Student: A methionine in a helix of adenylate kinase, our target, meets a minibinder with both its side chain and its backbone. What surrounds it?

The target is: MIKVKTKVRVVLFGPPGSGKGTFSSQIKKILPDIPHISTGDIFRENLKNETPLGLKAKEYMDKGELVPDEITIDMVGNRLGKEDVKEYGFILDGFPRTLNQTEALTQITEIDLFLLLDVSREIITKRILGRYSCKNCGEIFNKYTLPPKTEGICDKCGAEIKFEQRSDDNEETLKNRLDAYEKNAKPIIKYYKKKKLLRKVNAENTLELTENDIKKIIEV

The starting binder is: MTEEERQKKLERLLDKYPDEMKDYLKKRYKKIKKKGKISPESSKLAEKHIEDPRLIFLDADDQANLAYVYVFEEFLKENGIDELNE

Predicted starting complex, target first:
């Protein structure tokens, strides 16, 4: 019997299109009380609630400037000090994204596991460039990975749908994004590998992972 | 909701309102320029997103992504578009 602790502190990491959301949902089936914490949610909540940090961030945004990284780091620190995190740990999404943020996170909390979702560029390319939607109801399809049941017809509303994409421009833009991701991610991955916290997950077929597979990946 | 799930919903909403978002970003940029100096880097970023708002979701810069996704969410609120919150 695989035993998983009720409290685990996980950084979930991977390129765009790697399926972080799906994998997080699978973890939450095993650990239903673990909070999924995103940098975006932290940022939005601080702005909405007009916290001291949110007001500082607003000042920069009102001037058209980017928010300094230390404000975002402090917001993350405040969120990770909450009672739910103290009791259940966390799945942290979207942070860290830089080595500076990685070092700051080490000062904020211990990390049990750095999960890297490993997926080939070919599969990411298909997931991203094959995406289209029904113009009538917004249902999402993918030419390669999630085609409609009947070609040209939306599964949900029955409206006519059509895949439209200019592949050459989109493919080059995506290549540049993935190159930038890999360059920016490299020092972060190296940092957690050196600390022996890195665990790679084959993310090409995450929906096929069993509950026991997930338990082994997040093991206690 | 994960960042990826939220971003997917926001991208779908932008596909419905691309010209409206472009106009919103233009008005915002004009207000900012009237009120003070904006750095060259931030000015270039603003112009990039006005030219193609979809680039908001493709930005590799963490702070740019956080800020402009929030700006789009405020656009949705101001226009009574609350499909994101379900």
């Amino acid at each position: 019997m695989i035993k998983v602790k009720t409290k685990v502190r996980v950084v979930l990491f991977g390129p765009p299109g790697s399926g972080k959301g799906t994998f997080s949902s699978q973890i939450k089936k095993i650990l239903p009380d673990i909070p999924h914490i995103s940098t975006g949610d932290i940022f939005r909540e601080n702005l909405k609630n007009e916290t001291p940090l949110g007001l500082k961030a607003k000042e920069y945004m009102d001037k058209g400037e980017l928010v300094p990284d230390e404000i975002t780091i402090d917001m993350v620190g405040n969120r990770l000090g909450k009672e739910d995190v103290k009791e259940y740990g966390f799945i942290l999404d979207g942070f860290p994204r830089t080595l500076n943020q990685t070092e700051a996170l080490t000062q904020i909390t211990e990390i049990d596991l750095f999960l890297l979702l490993d997926v080939s560029r070919e599969i990411i390319t298909k997931r991203i460039l094959g995406r289209y939607s029904c113009k009538n109801c917004g249902e999402i399809f993918n030419k390669y990975t999630l085609p409609p049941k009947t070609e040209g017809i939306c599964d949900k509303c029955g409206a006519e749908i059509k895949f439209e994409q200019r592949s050459d421009d989109n493919e080059e833009t995506l290549k540049n994004r993935l190159d930038a991701y890999e360059k920016n991610a490299k020092p972060i991955i190296k940092y957690y590998k050196k600390k022996k916290l890195l665990r790679k997950v084959n993310a090409e077929n995450t929906l096929e992972l069993t509950e026991n597979d997930i338990k082994k990946i997040i093991e206690v | 909701m994960t960042e990826e799930e939220r971003q997917k919903k926001l991208e779908r909403l932008l596909d419905k309102y691309p010209d409206e978002m472009k106009d919103y970003l233009k008005k915002r940029y004009k207000k900012i320029k009237k009120k003070g100096k904006i750095s060259p880097e931030s000015s270039k970023l603003a112009e990039k997103h006005i030219e193609d708002p979809r680039l908001i979701f493709l930005d590799a810069d963490d702070q740019a992504n956080l800020a402009y996704v929030y700006v789009f969410e405020e656009f949705l609120k101001e226009n009574g578009i609350d499909e994101l919150n379900e």

Tutor: That is target M61, which lies against binder A67 and Y70 and accepts a backbone hydrogen bond from binder R28. The site also includes the target's G64–L66 loop and its arginines R44, R97 and R177. All structures and binding outcomes here are computational estimates, and none has been measured.

Student: What does the binder mutant I32→V + L58→I do?

Tutor: It gives a large predicted loss. V32 still touches target K63 and G64, but I58 lacks leucine's backbone hydrogen bond to target R177, and binder D62 loses its salt bridge to target R97. Branching nearer the backbone may suit helical position 58 poorly.

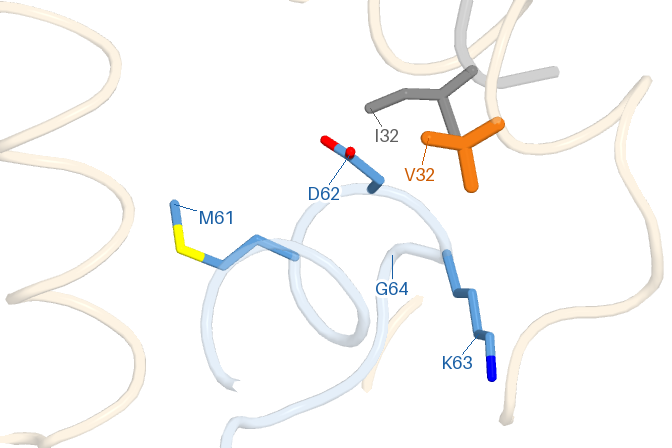
I32→V beside target M61, K63 and G64, with the old side chain gray, the new one orange and target residues blue. Each close-up shows one of several predicted models, with close polar atoms joined by dashes; some don't hold up in repeat predictions, and the text doesn't count them.

Student: How about E5→F + I38→R + S39→N?

Tutor: This is predicted to be strongly deleterious. F5 finds no lasting partner. In the binder loop, R38 trades packing against target G64 for a hydrogen bond to its backbone, while N39 keeps only the backbone bond to target E65. The binder also shifts position.

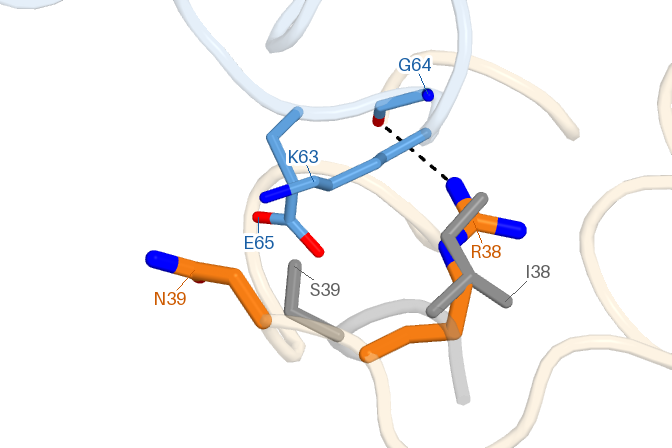
I38→R + S39→N beside target K63, G64 and E65.

Student: And D61→N + A67→L?

Tutor: It is predicted to be about neutral, so the start remains the working design. N61, like the aspartate, only grazes target L66. L67 reaches target L66 as well as M61, but binder I32 and I38 lose target G64, perhaps cancelling any benefit.

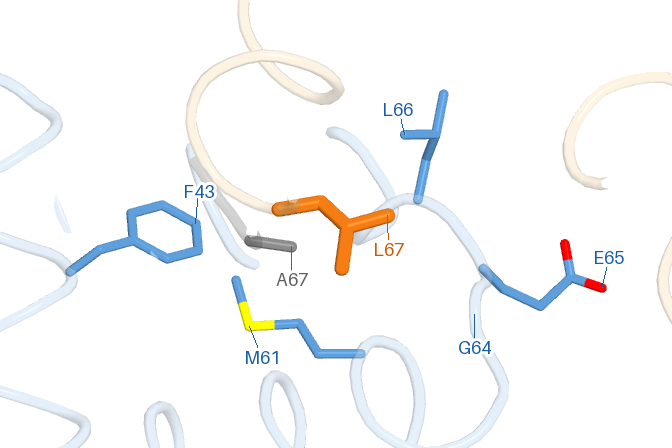
A67→L with target F43, M61 and L66.

Student: What happens with E4→Y + R6→I?

Tutor: By the model, it is far less likely to bind. Originally, E4 bonds to the backbone of target G21 and R6 rests against target R44. The mutant cannot be placed reliably, so there are no new contacts to interpret.

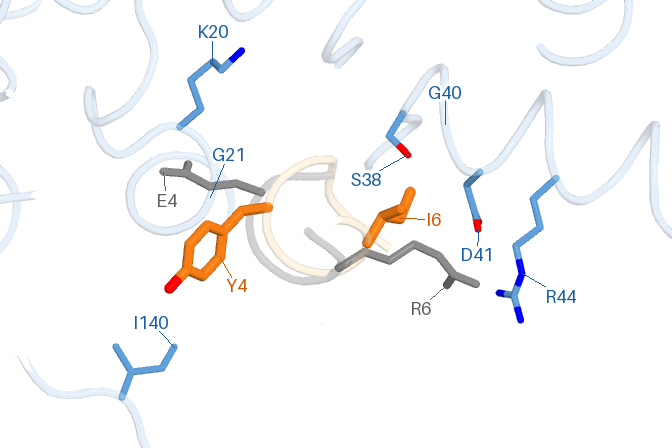
E4→Y + R6→I near target G21, D41 and R44.

Student: What about I38→F + A64→M?

Tutor: The predicted loss is large. Binder M64 touches target L66 as the alanine does, but F38 leaves target G64 and only skims K63. Binder R28 and S39 each lose a hydrogen bond nearby, so the rigid ring may fit badly against this loop.

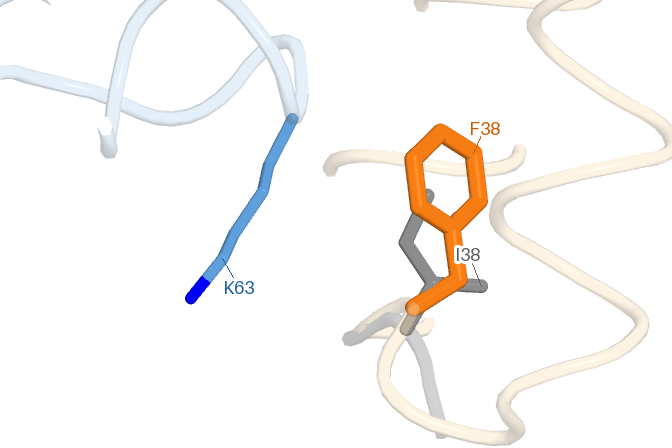
I38→F near target K63, with the old binder laid onto the new pose.

Student: And E4→Q + R6→S + Q63→T?

Tutor: It is another large predicted loss, with uncertain placement. Binder positions 4 and 6 may help seat the first helix, but this mutant also replaces Q63, which touches target L66 and bonds to target D69 and T72. The causes cannot be separated.

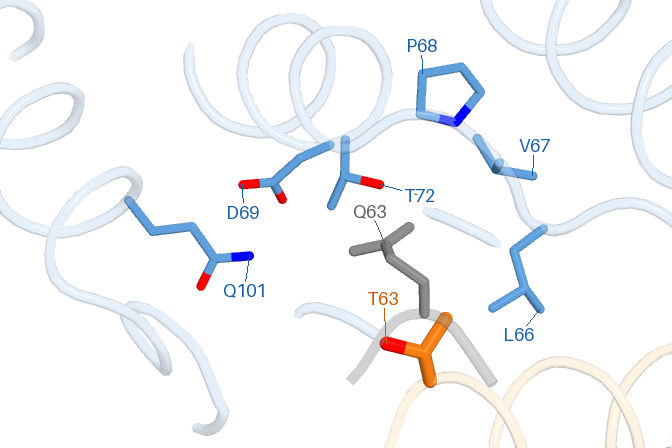
Q63→T near target L66, D69 and T72, with the mutant laid onto the earlier design's pose.

Student: How does I38→M + K48→E + D61→N fare?

Tutor: It is predicted to be beneficial and becomes the working design. M38 keeps the contact with target G64. Where K48 has no stable partner, E48 in the third helix touches target T173 and forms a salt bridge with R177. The binder shifts, and N61 now bonds to target T39, G40 and D93, plausibly because a neutral amide can approach an acid that would repel aspartate. Binder E11 and D15 also gain contacts with target R131 and S133. D61→N appears in the neutral mutant too, so its value may depend on the accompanying substitutions.

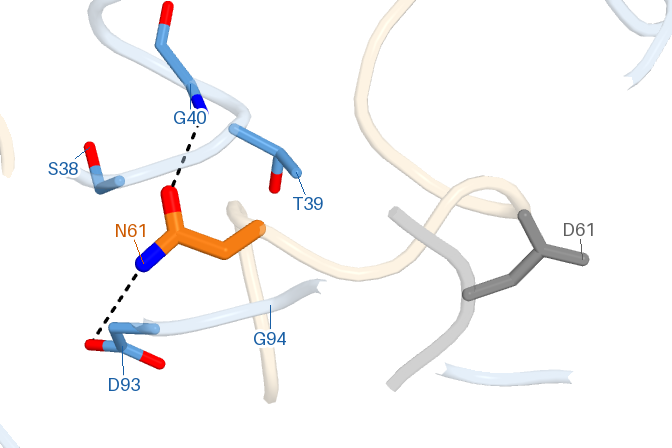
D61→N with target T39, G40 and D93, with the old binder laid onto the new pose.

Student: From there, what does M38→L + N61→F + L66→F do?

Tutor: The model makes it far less likely to bind. L38 touches target G64 and E65, and F66 in the fifth helix spreads across target G40, F43, R44 and L47. But F61 exchanges the asparagine's hydrogen bonds for a backbone bond to target R97. The added packing probably cannot replace that polar network.

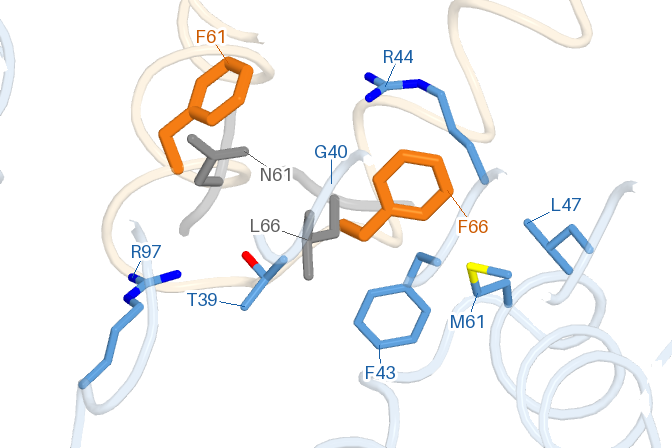
N61→F + L66→F among target T39, G40, F43, R44 and R97.

Student: And E11→F + L45→Q + L55→M?

Tutor: That brings a large predicted loss. F11 lies against target R131, Y132 and I140 but cannot keep glutamate's salt bridge to R131. Q45 gives up leucine's contact with target L66, and M55 moves from target R177 toward N170 and L174. Losing the charge pair or the nonpolar contact could each matter.

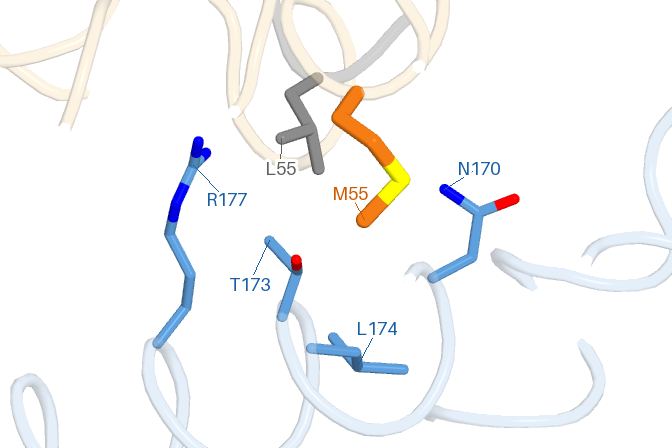
L55→M beside target N170, T173, L174 and R177.

Student: What about I32→L + E48→K?

Tutor: It is predicted to be strongly deleterious. L32 still meets target K63, but restoring lysine at binder position 48 removes the contacts with target T173 and R177, and the binder shifts. This suggests that an acid facing R177 helps hold the pose, although the substitution at 32 may contribute.

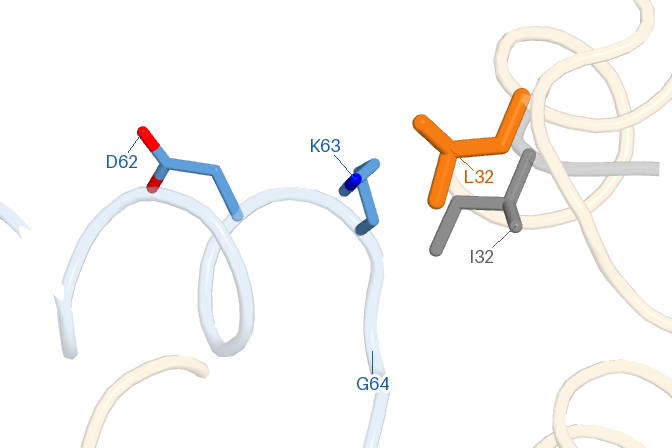
I32→L near target D62, K63 and G64.

Student: How about R12→M + D59→Y + A64→V?

Tutor: Binding is far less likely, by the model. M12 moves from target I140 to G138, and V64 settles against target L66. In a binder loop, Y59 gains bonds to the backbone of target R177 and L178 but forfeits aspartate's salt bridges to target K20 and R97. That basic pair probably needs a negative partner.

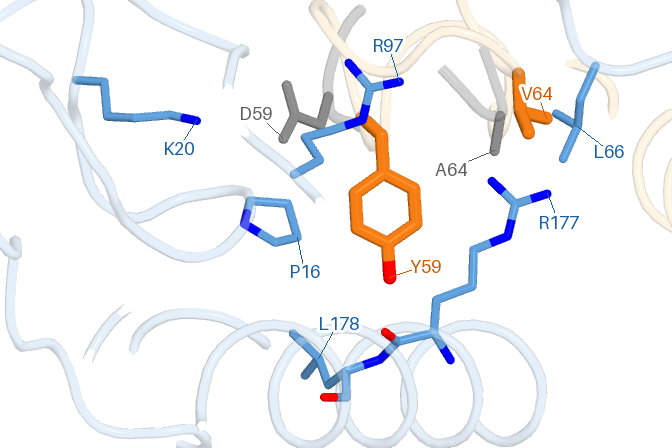
D59→Y + A64→V with target K20, L66, R97 and R177.

Student: What happens with L66→I + A67→L?

Tutor: This gives a predicted gain, and both substitutions join the working design. In the fifth helix, I66 keeps target T39 and F43 and adds G40, while L67 keeps target M61 and adds G64. Binder Y70 also gains a hydrogen bond to target D62. Glycines leave room that aliphatic side chains may fill well. A67→L is also in the neutral mutant, so neither substitution can take the credit alone.

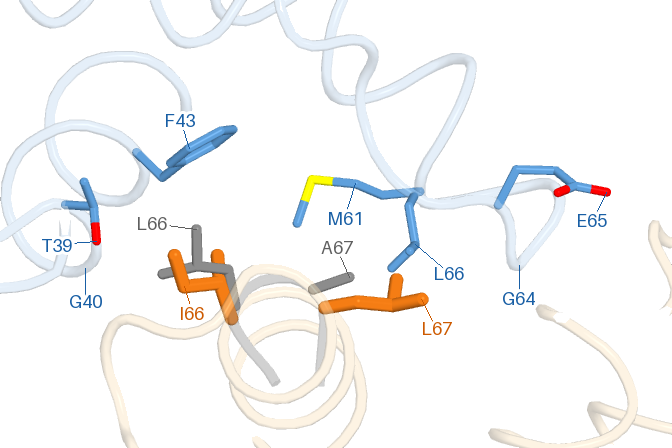
L66→I + A67→L against target T39, G40, F43, M61 and G64.

Student: And D15→R + L55→H?

Tutor: The pair is predicted to be deleterious. R15 loses aspartate's hydrogen bond to target S133 and brings a positive charge near target R131, which may repel it. H55 only brushes target T173, where leucine packs. Salt bridges from binder E48 to target R177 and from binder D59 to target K20 also disappear.

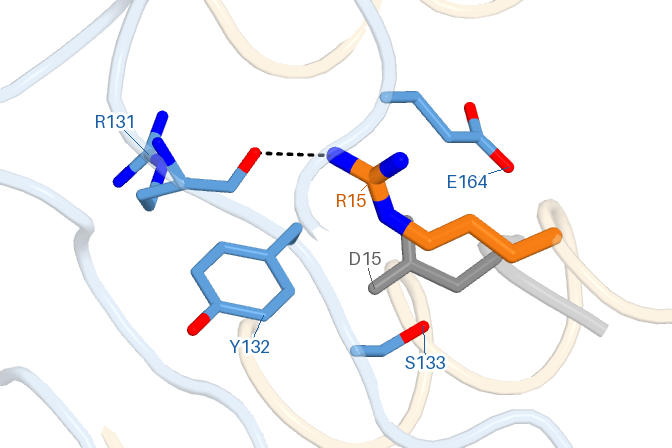
D15→R near target R131, Y132 and S133.

Student: What does I32→V + K35→E + S43→A do?

Tutor: It is less likely to bind, by the model. V32 keeps target K63, and binder positions 35 and 43 have no lasting target contact before or after. Binder S42 loses its bond to the backbone of target G64, but otherwise the contacts explain little.

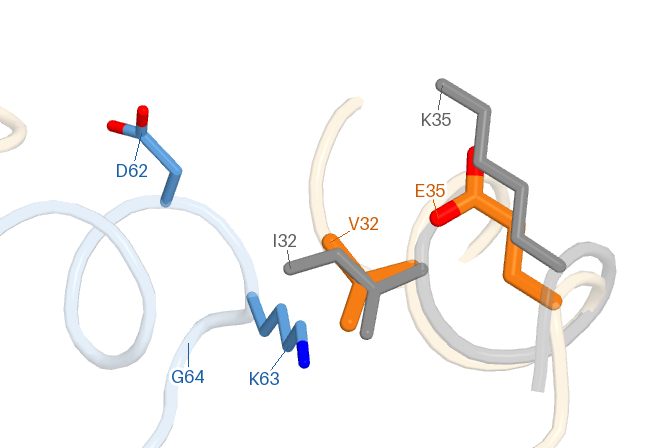
I32→V + K35→E near target D62, K63 and G64.

Student: How about E3→N + E11→L?

Tutor: A large loss is predicted. Both glutamates in the first helix form salt bridges, E3 with target R44 and E11 with target R131. N3 hardly reaches the target, and L11 keeps only the packing against R131. The charges themselves appear to matter.

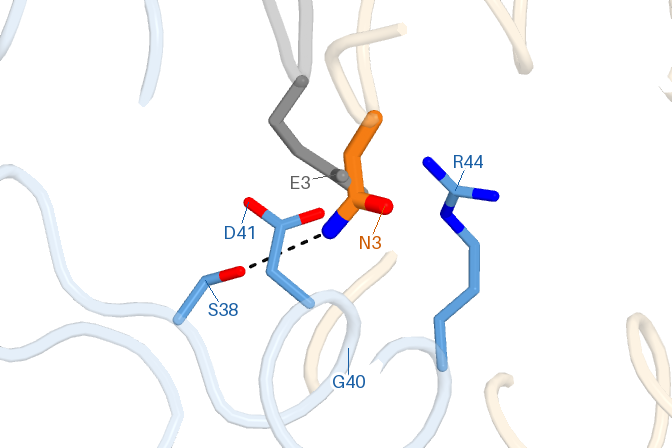
E3→N near target S38, G40, D41 and R44.

Student: And E11→G + N65→W + Y70→F?

Tutor: This is predicted to be strongly deleterious. G11 loses the salt bridge to target R131 and may loosen its helix. W65 reaches target G40, whereas asparagine just grazes target R177. F70 still lies against target L47 and M61 but lacks the hydroxyl that bonds to target D62.

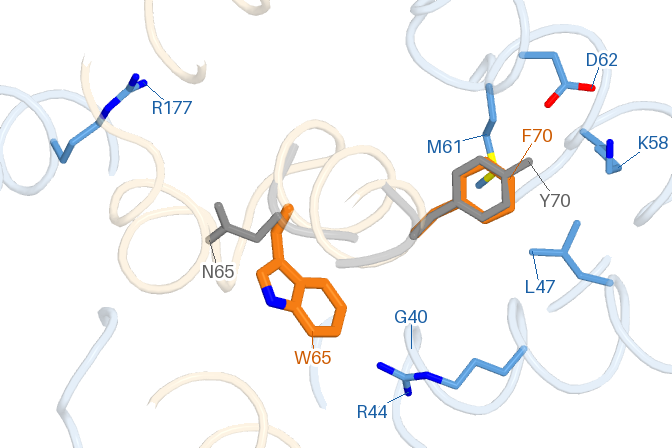
N65→W + Y70→F with target G40, L47, M61 and D62.

Student: Which design comes out best overall?

Tutor: The working design carrying I38→M + K48→E + D61→N + L66→I + A67→L. By the model, it is far more likely to bind than the start, and its interface is predicted with confidence.

Its sequence is: MTEEERQKKLERLLDKYPDEMKDYLKKRYKKIKKKGKMSPESSKLAEEHIEDPRLIFLDANDQANILYVYVFEEFLKENGIDELNE

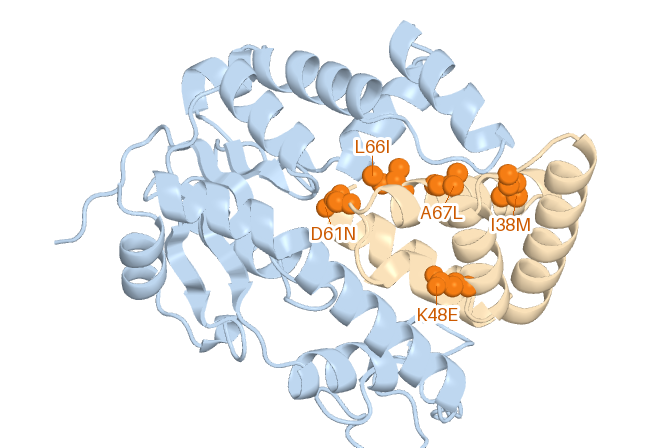
The whole final complex, with the target pale blue, the binder pale orange and side chains that differ from the start as orange spheres.

Student: So what does this target want from a binder?

Tutor: The predictions favor acids facing its basic residues: binder E3 and E73 at target R44, E11 at target R131, E48 at target R177, and D59 between target K20 and R97. Beside target D93, they favor a neutral hydrogen-bonding side chain, binder N61.

They also favor aliphatic packing, with binder I66 on target G40 and F43, L67 on target M61 and G64, flexible M38 on target G64, and L45 on target L66. Hydrogen bonds complete the fit, from binder D15 to target S133, S39 and S42 to target E65, and Y70 to target D62.

Because the substitutions come in groups, each position's role is an inference. Still, the predictions argue against removing the paired acids, replacing binder E4 and R6 together, putting positive charges at binder 15 or 48, or placing aromatic rings at binder 11, 38, 59 or 61, even where a ring adds contacts.